A histidine at the end of a strand, beside a patch of isoleucines and valines fringed with lysines, marked the site on this target, an LpdD-like chaperone-like domain-containing protein from Bacillota. All structures and binding effects described here were computed, and none was measured at the bench.

Target sequence: MINLIEKQIVLLDRIVQVSVCRTECGIQVLIAGGDRSHIGAVSIVDEKSNLISHVFEGHKDHVISDRWAVKLYERFLVPVVVSAGIHYDKITPDGIKTVIEEIEKLLEEVMAYE

Starting minibinder: NELIKEAKELIKEVEEFLMLAEEGGDTKFKELYKELEEVLKKLKEAYEKAKKGEFESLEKYYEKAEEVMERLKNAN

The two are predicted to dock like this:
């Protein structure tokens, strides 16, 4: 069984997309959005619970993709791959707080699935 | 033990904050972002020492990081 969960939110007047493809033996996640969607990092938790990450030059999106991969592995006990790329131009401290809070809410929503 | 767990969580919060700030942060907060980056480095060093039983600086840099984060969250 393949279950595709698509979540789109408007965050600071820009779209952030989270796509979760859940299979019997693995989870694949795309997190992308803001002023420019891109690939900043890819994180993998394998079947032996090892975290492996690749961070594209000039980016630090692994702080998000690592967390999602680890949390989803802990919740569902299957291998996980997460690709993350979120970028906002001229974001304020209050805007950053908002983005972080909403991404965390989305993670909790995905973790709540049976 | 409790402070070590709290420091780990604060480090994650600061790292997420800096990720967004470094790629697109508003330049009028540049000095505060730089201050946060500097205190994060010290907090990480103190955290690693605390895991090895050297607790002398962990509370100091934890409180400093919280102070800078609070100033950023309240900045206009």

The 76-residue binder laid its first helix across target V63, I64, I96, V99 and I100, while the following loop made backbone hydrogen bonds with target K90 and I91. Each variant carried one swap in the binder and was compared with the incumbent, the best design up to that point.

## L20A

Trimming L20 to alanine made the modelled interaction far weaker, and the starting design stayed. The leucine had reached from helix 1 to target I96 and V99; with alanine, the binder could not be placed reliably. A methyl group probably left too much of this hydrophobic patch unfilled.

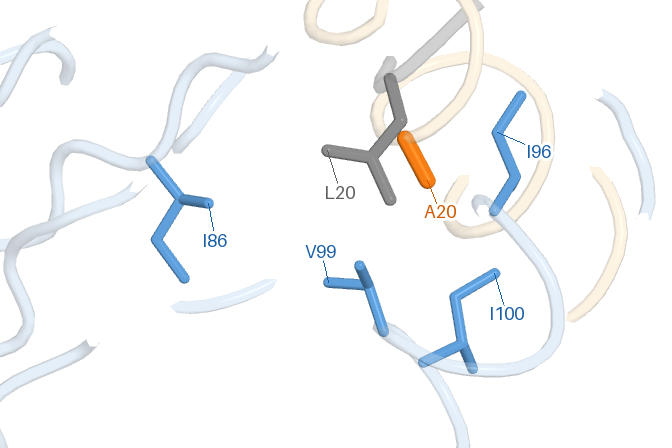
L20A laid onto the earlier design's pose, with the old side chain gray, the new one orange and target I86, I96, V99 and I100 blue. Throughout, dashed lines are the polar contacts of just the one model drawn; some don't hold up in repeat predictions, and the text doesn't count them.

## E16I

Predicted affinity rose with E16I, which became the incumbent. The helix 1 glutamate had rested against target V63 and I100, and isoleucine kept both while adding I64. These nonpolar neighbours presumably suited a hydrocarbon better than a carboxylate. Elsewhere, binder E9 gained a salt bridge to target R67, and binder K73 met target K97.

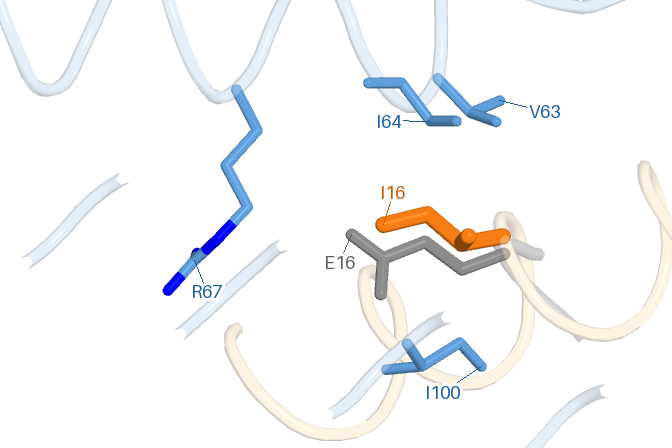
E16I with target V63, I64, R67 and I100.

## K73V

K73V, in helix 3, was predicted to be advantageous and was carried forward. Both side chains touched target K97, so the benefit may have come from removing a positive charge beside another. Binder E13 also reached target I100, although binder Y33 lost its contacts with target I91 and I96.

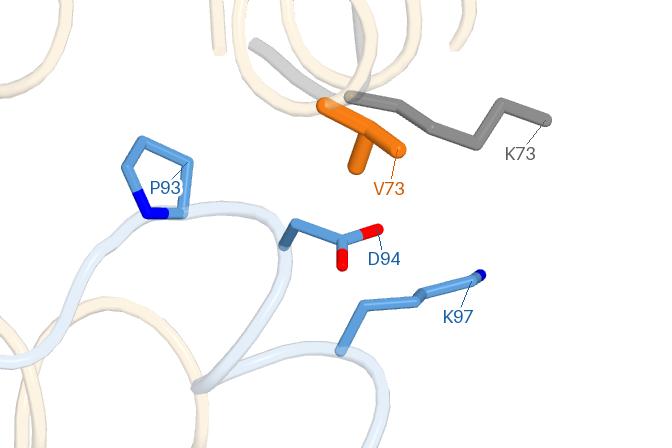
K73V near target P93, D94 and K97.

## L20E

With L20E, predicted affinity fell steeply, and the incumbent stood. Leucine's packing against target I96 and V99 gave way to a complex with no dependable arrangement. Burying a charge among those side chains would probably cost too much.

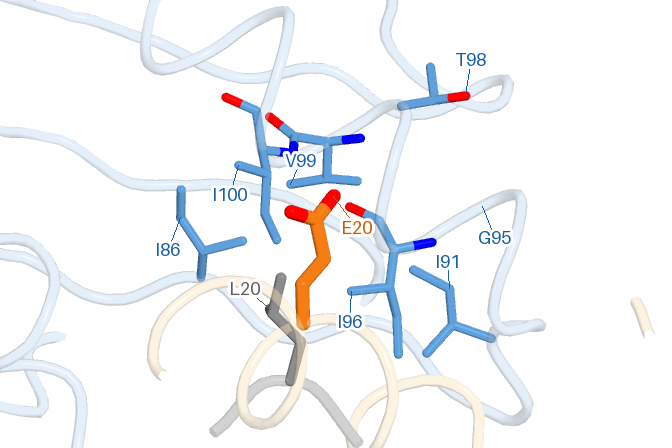
L20E superimposed on the earlier design's pose, among target I86, I91, I96, V99 and I100.

## E22W

E22W was predicted to be tolerated, with about the same result as the incumbent, and was not adopted. The helix 1 glutamate had lain against target K60 and formed a salt bridge, whereas tryptophan found no lasting partner. That ion pair apparently contributed little.

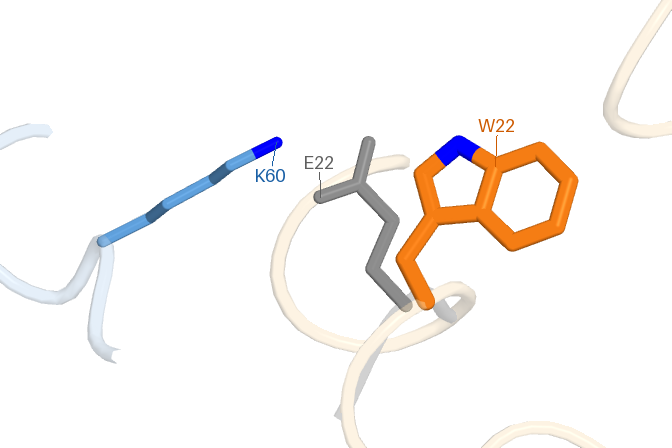
E22W beside target K60.

## L20Y

The L20Y variant was expected to be a weaker binder and was set aside. Tyrosine retained target I96 and V99 and extended to I64 and I86. Its ring may have replaced some of leucine's packing, explaining a milder loss than with alanine or glutamate, while its bulk or hydroxyl fitted less well.

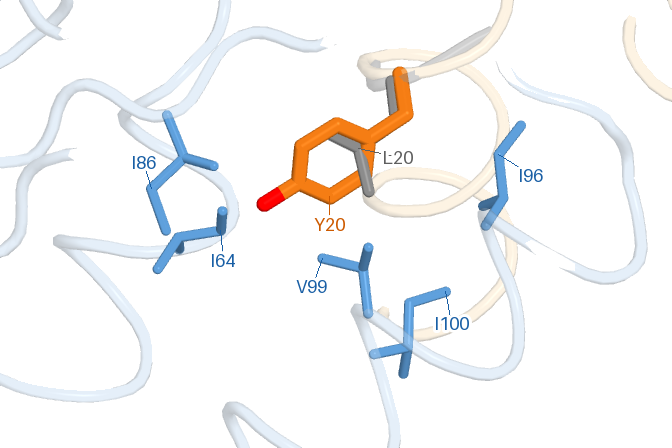
L20Y among target I64, I86, I96, V99 and I100.

## F17I

The modelled interface deteriorated with F17I, so phenylalanine stayed in helix 1. Its ring had spanned target P93, I96 and I100, but isoleucine reached only the latter two, and binder Y33 also lost P93. A broad aromatic face seemed better suited to covering the proline.

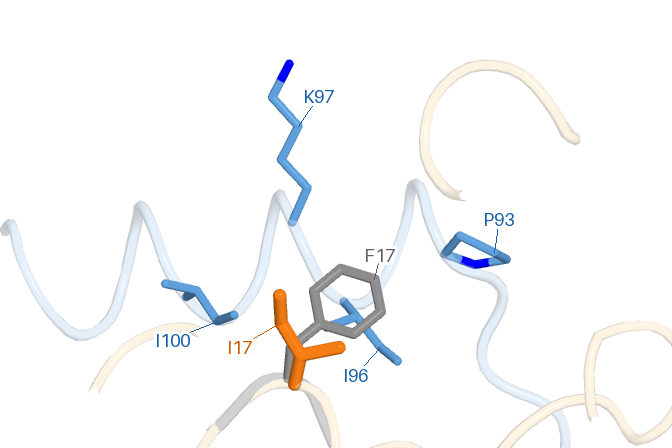
F17I against target P93, I96, K97 and I100.

## E13L

E13L strengthened the modelled interaction and gave a new incumbent. This helix 1 position traded a salt bridge to target K97 and contact with I100 for packing against E104. Leucine may have sat more comfortably than glutamate near that acid, and a new salt bridge from binder E9 to target K71 could also have helped.

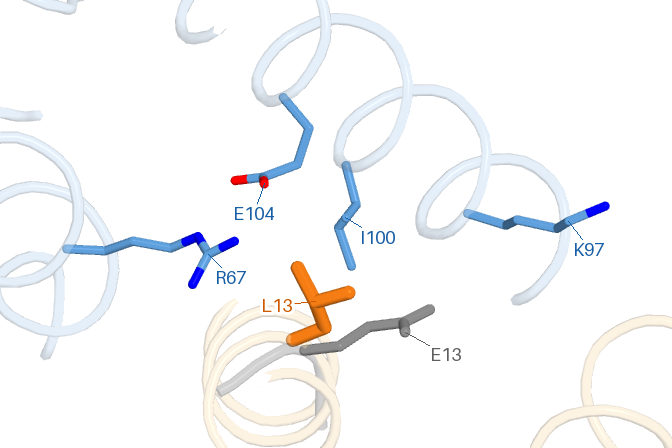
E13L with target R67, K97, I100 and E104.

## G24V

G24V, in the loop after helix 1, was predicted to be damaging and was dropped. Glycine had hydrogen-bonded to the backbone of target K90 and I91, whereas valine only grazed I91. Binder D26 lost its backbone bond to I91 too, suggesting that the loop needed a conformation awkward for a branched residue.

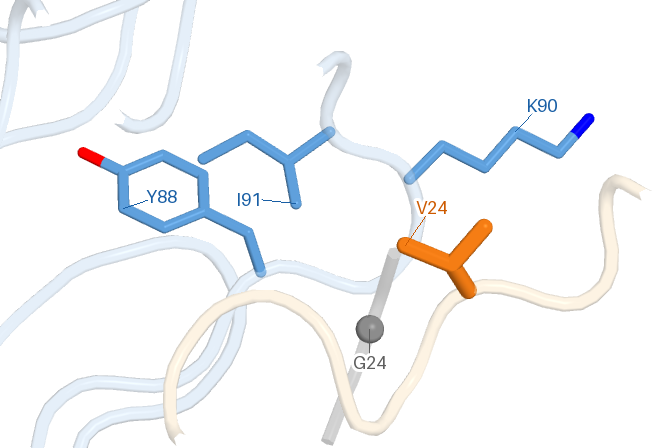
G24V beside target Y88, K90 and I91.

## E15W

Predicted affinity dropped sharply with E15W, and the glutamate was retained. Old and new side chains both leaned from helix 1 onto target V63, so the contacts did not explain the loss.

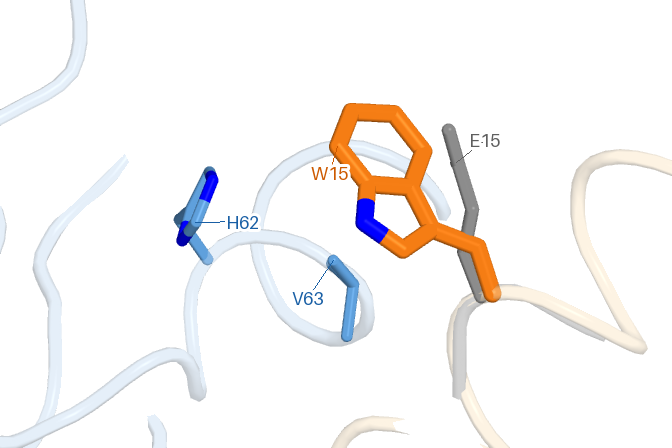
E15W near target H62 and V63.

## Y33M

Y33M, in helix 2, was expected to give a much weaker binder and went no further. Tyrosine had rested on target P93, and with methionine the binder's position became uncertain. The ring may also have braced the binder's own fold, since that contact alone hardly explained so large an effect.

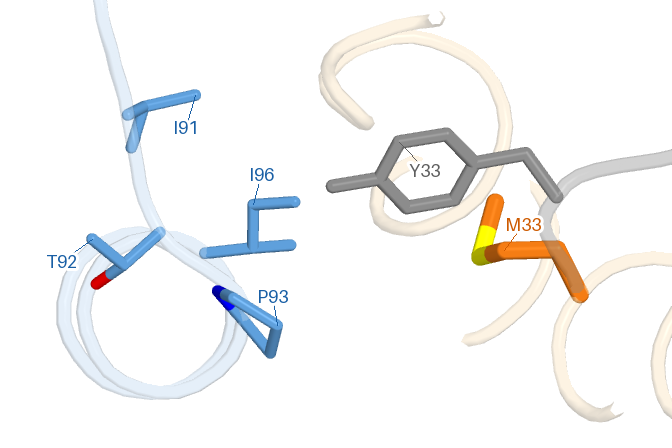
Y33M with target I91, T92, P93 and I96.

## K12D

The modelled interface improved with K12D, which joined the incumbent. The helix 1 lysine had lain against target R67, placing like charges together. Aspartate kept the contact and added a salt bridge, the likeliest source of the gain. Binder E23 also acquired a hydrogen bond to target H87, while binder D26 lost its bond to target I91.

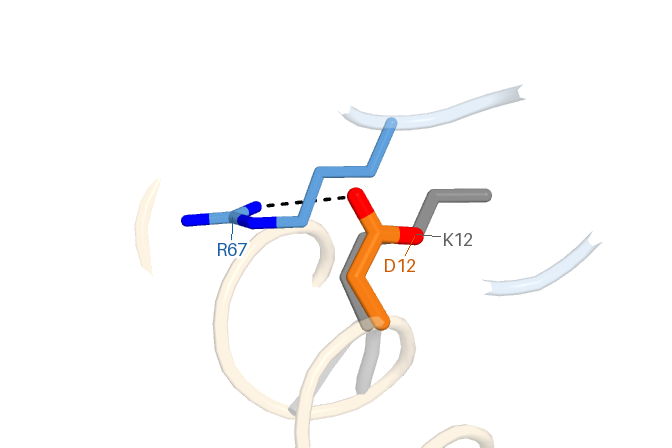
K12D beside target R67.

## I16F

I16F weakened the modelled interaction greatly, so isoleucine remained. Phenylalanine held on to target I64 and I100 but exchanged V63 for I103. Since isoleucine had also outperformed glutamate, this position seemed to call for a compact shape as well as hydrophobicity.

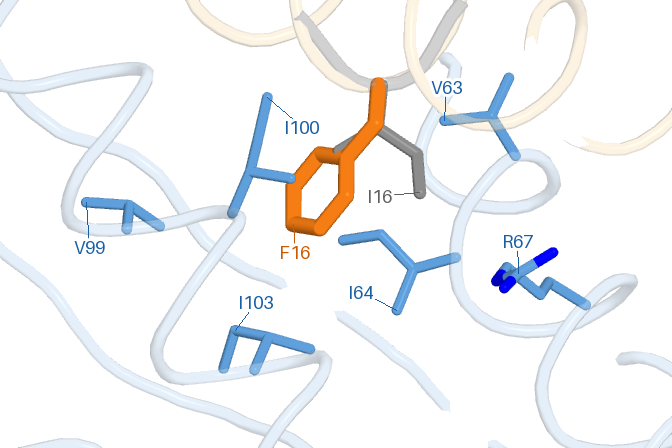
I16F among target V63, I64, I100 and I103.

## A21V

Predicted affinity was essentially unchanged by A21V, and the incumbent stood. Alanine and valine alike only brushed target I96 from helix 1. The backbone bond between binder D26 and target I91 returned, without evident benefit.

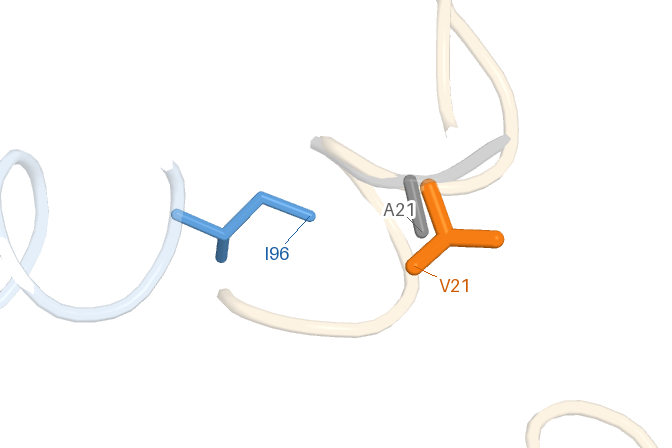
A21V near target I96.

## E22D

E22D left the modelled interaction about as strong as before and was not kept. Aspartate preserved the salt bridge to target K60 but lost glutamate's packing against it. As with tryptophan, the result suggested a permissive position.

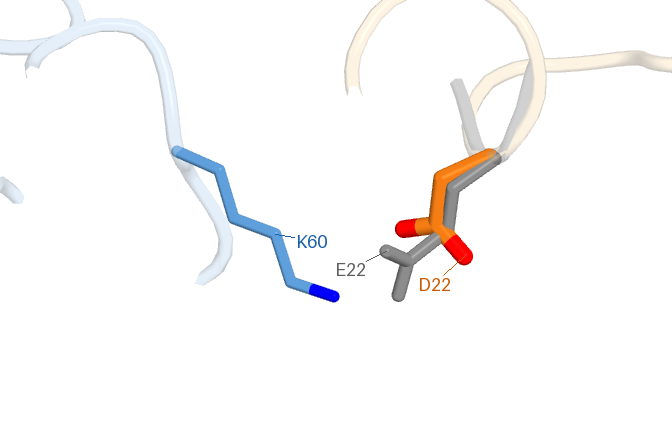
E22D beside target K60.

## E23Q

E23Q was expected to make a stronger binder and became the incumbent. At the end of helix 1, glutamate had hydrogen-bonded to target H87 but sat close to the negative charge of target D61. Glutamine lay against H87 and hydrogen-bonded to the backbone of target I86. The neutral amide probably relieved repulsion while still serving as a polar partner.

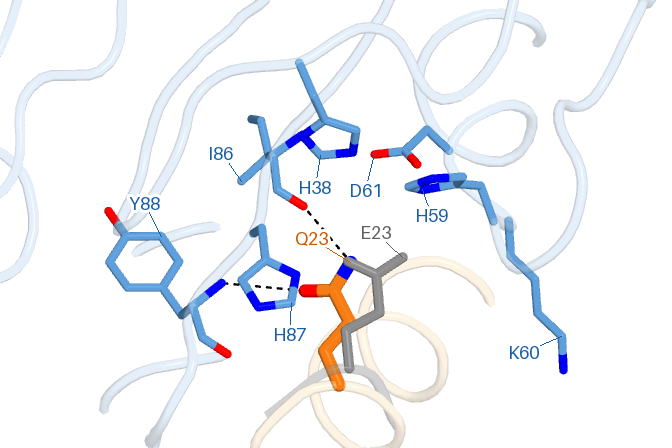
E23Q with target H59, K60, D61, I86 and H87.

## The resulting design

The best design combined K12D, E13L, E16I, E23Q and K73V, and its predicted affinity was far higher than that of the start, with a confidently modelled interface.

Final sequence: NELIKEAKELIDLVEIFLMLAEQGGDTKFKELYKELEEVLKKLKEAYEKAKKGEFESLEKYYEKAEEVMERLVNAN

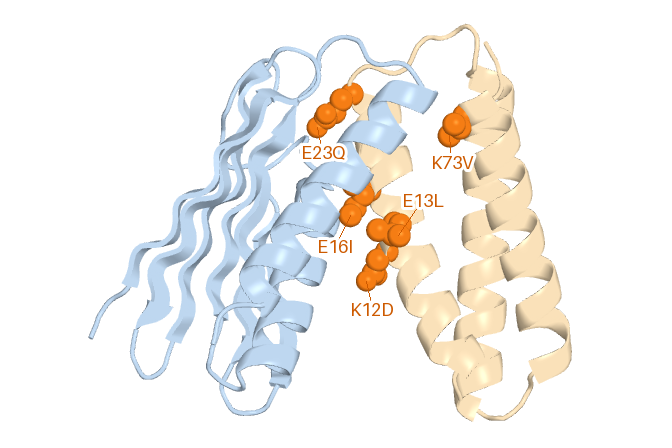
The whole final complex, with the target pale blue, the binder pale orange and side chains that differ from the start as orange spheres.

## What this target wanted

The predictions favored a closely fitted hydrophobic face on binder helix 1: a compact isoleucine at 16 against target V63, I64 and I100, an aromatic ring at 17 across P93, I96 and I100, and leucine at 20 on I96 and V99. Beyond that helix, they favored keeping binder G24 for backbone pairing with target I91, and retaining binder Y33.

Around the rim, they favored avoiding like charges, with an acid at binder 12 facing target R67, a neutral amide at 23 near target D61 and H87, and nonpolar residues at 13 and 73 beside target E104 and K97, respectively. Binder positions 21 and 22 tolerated the swaps tried. The changes to avoid were a tiny, charged or bulky polar residue at 20, large aromatics at 15 or 16, valine at 24, and loss of the ring at 17 or 33.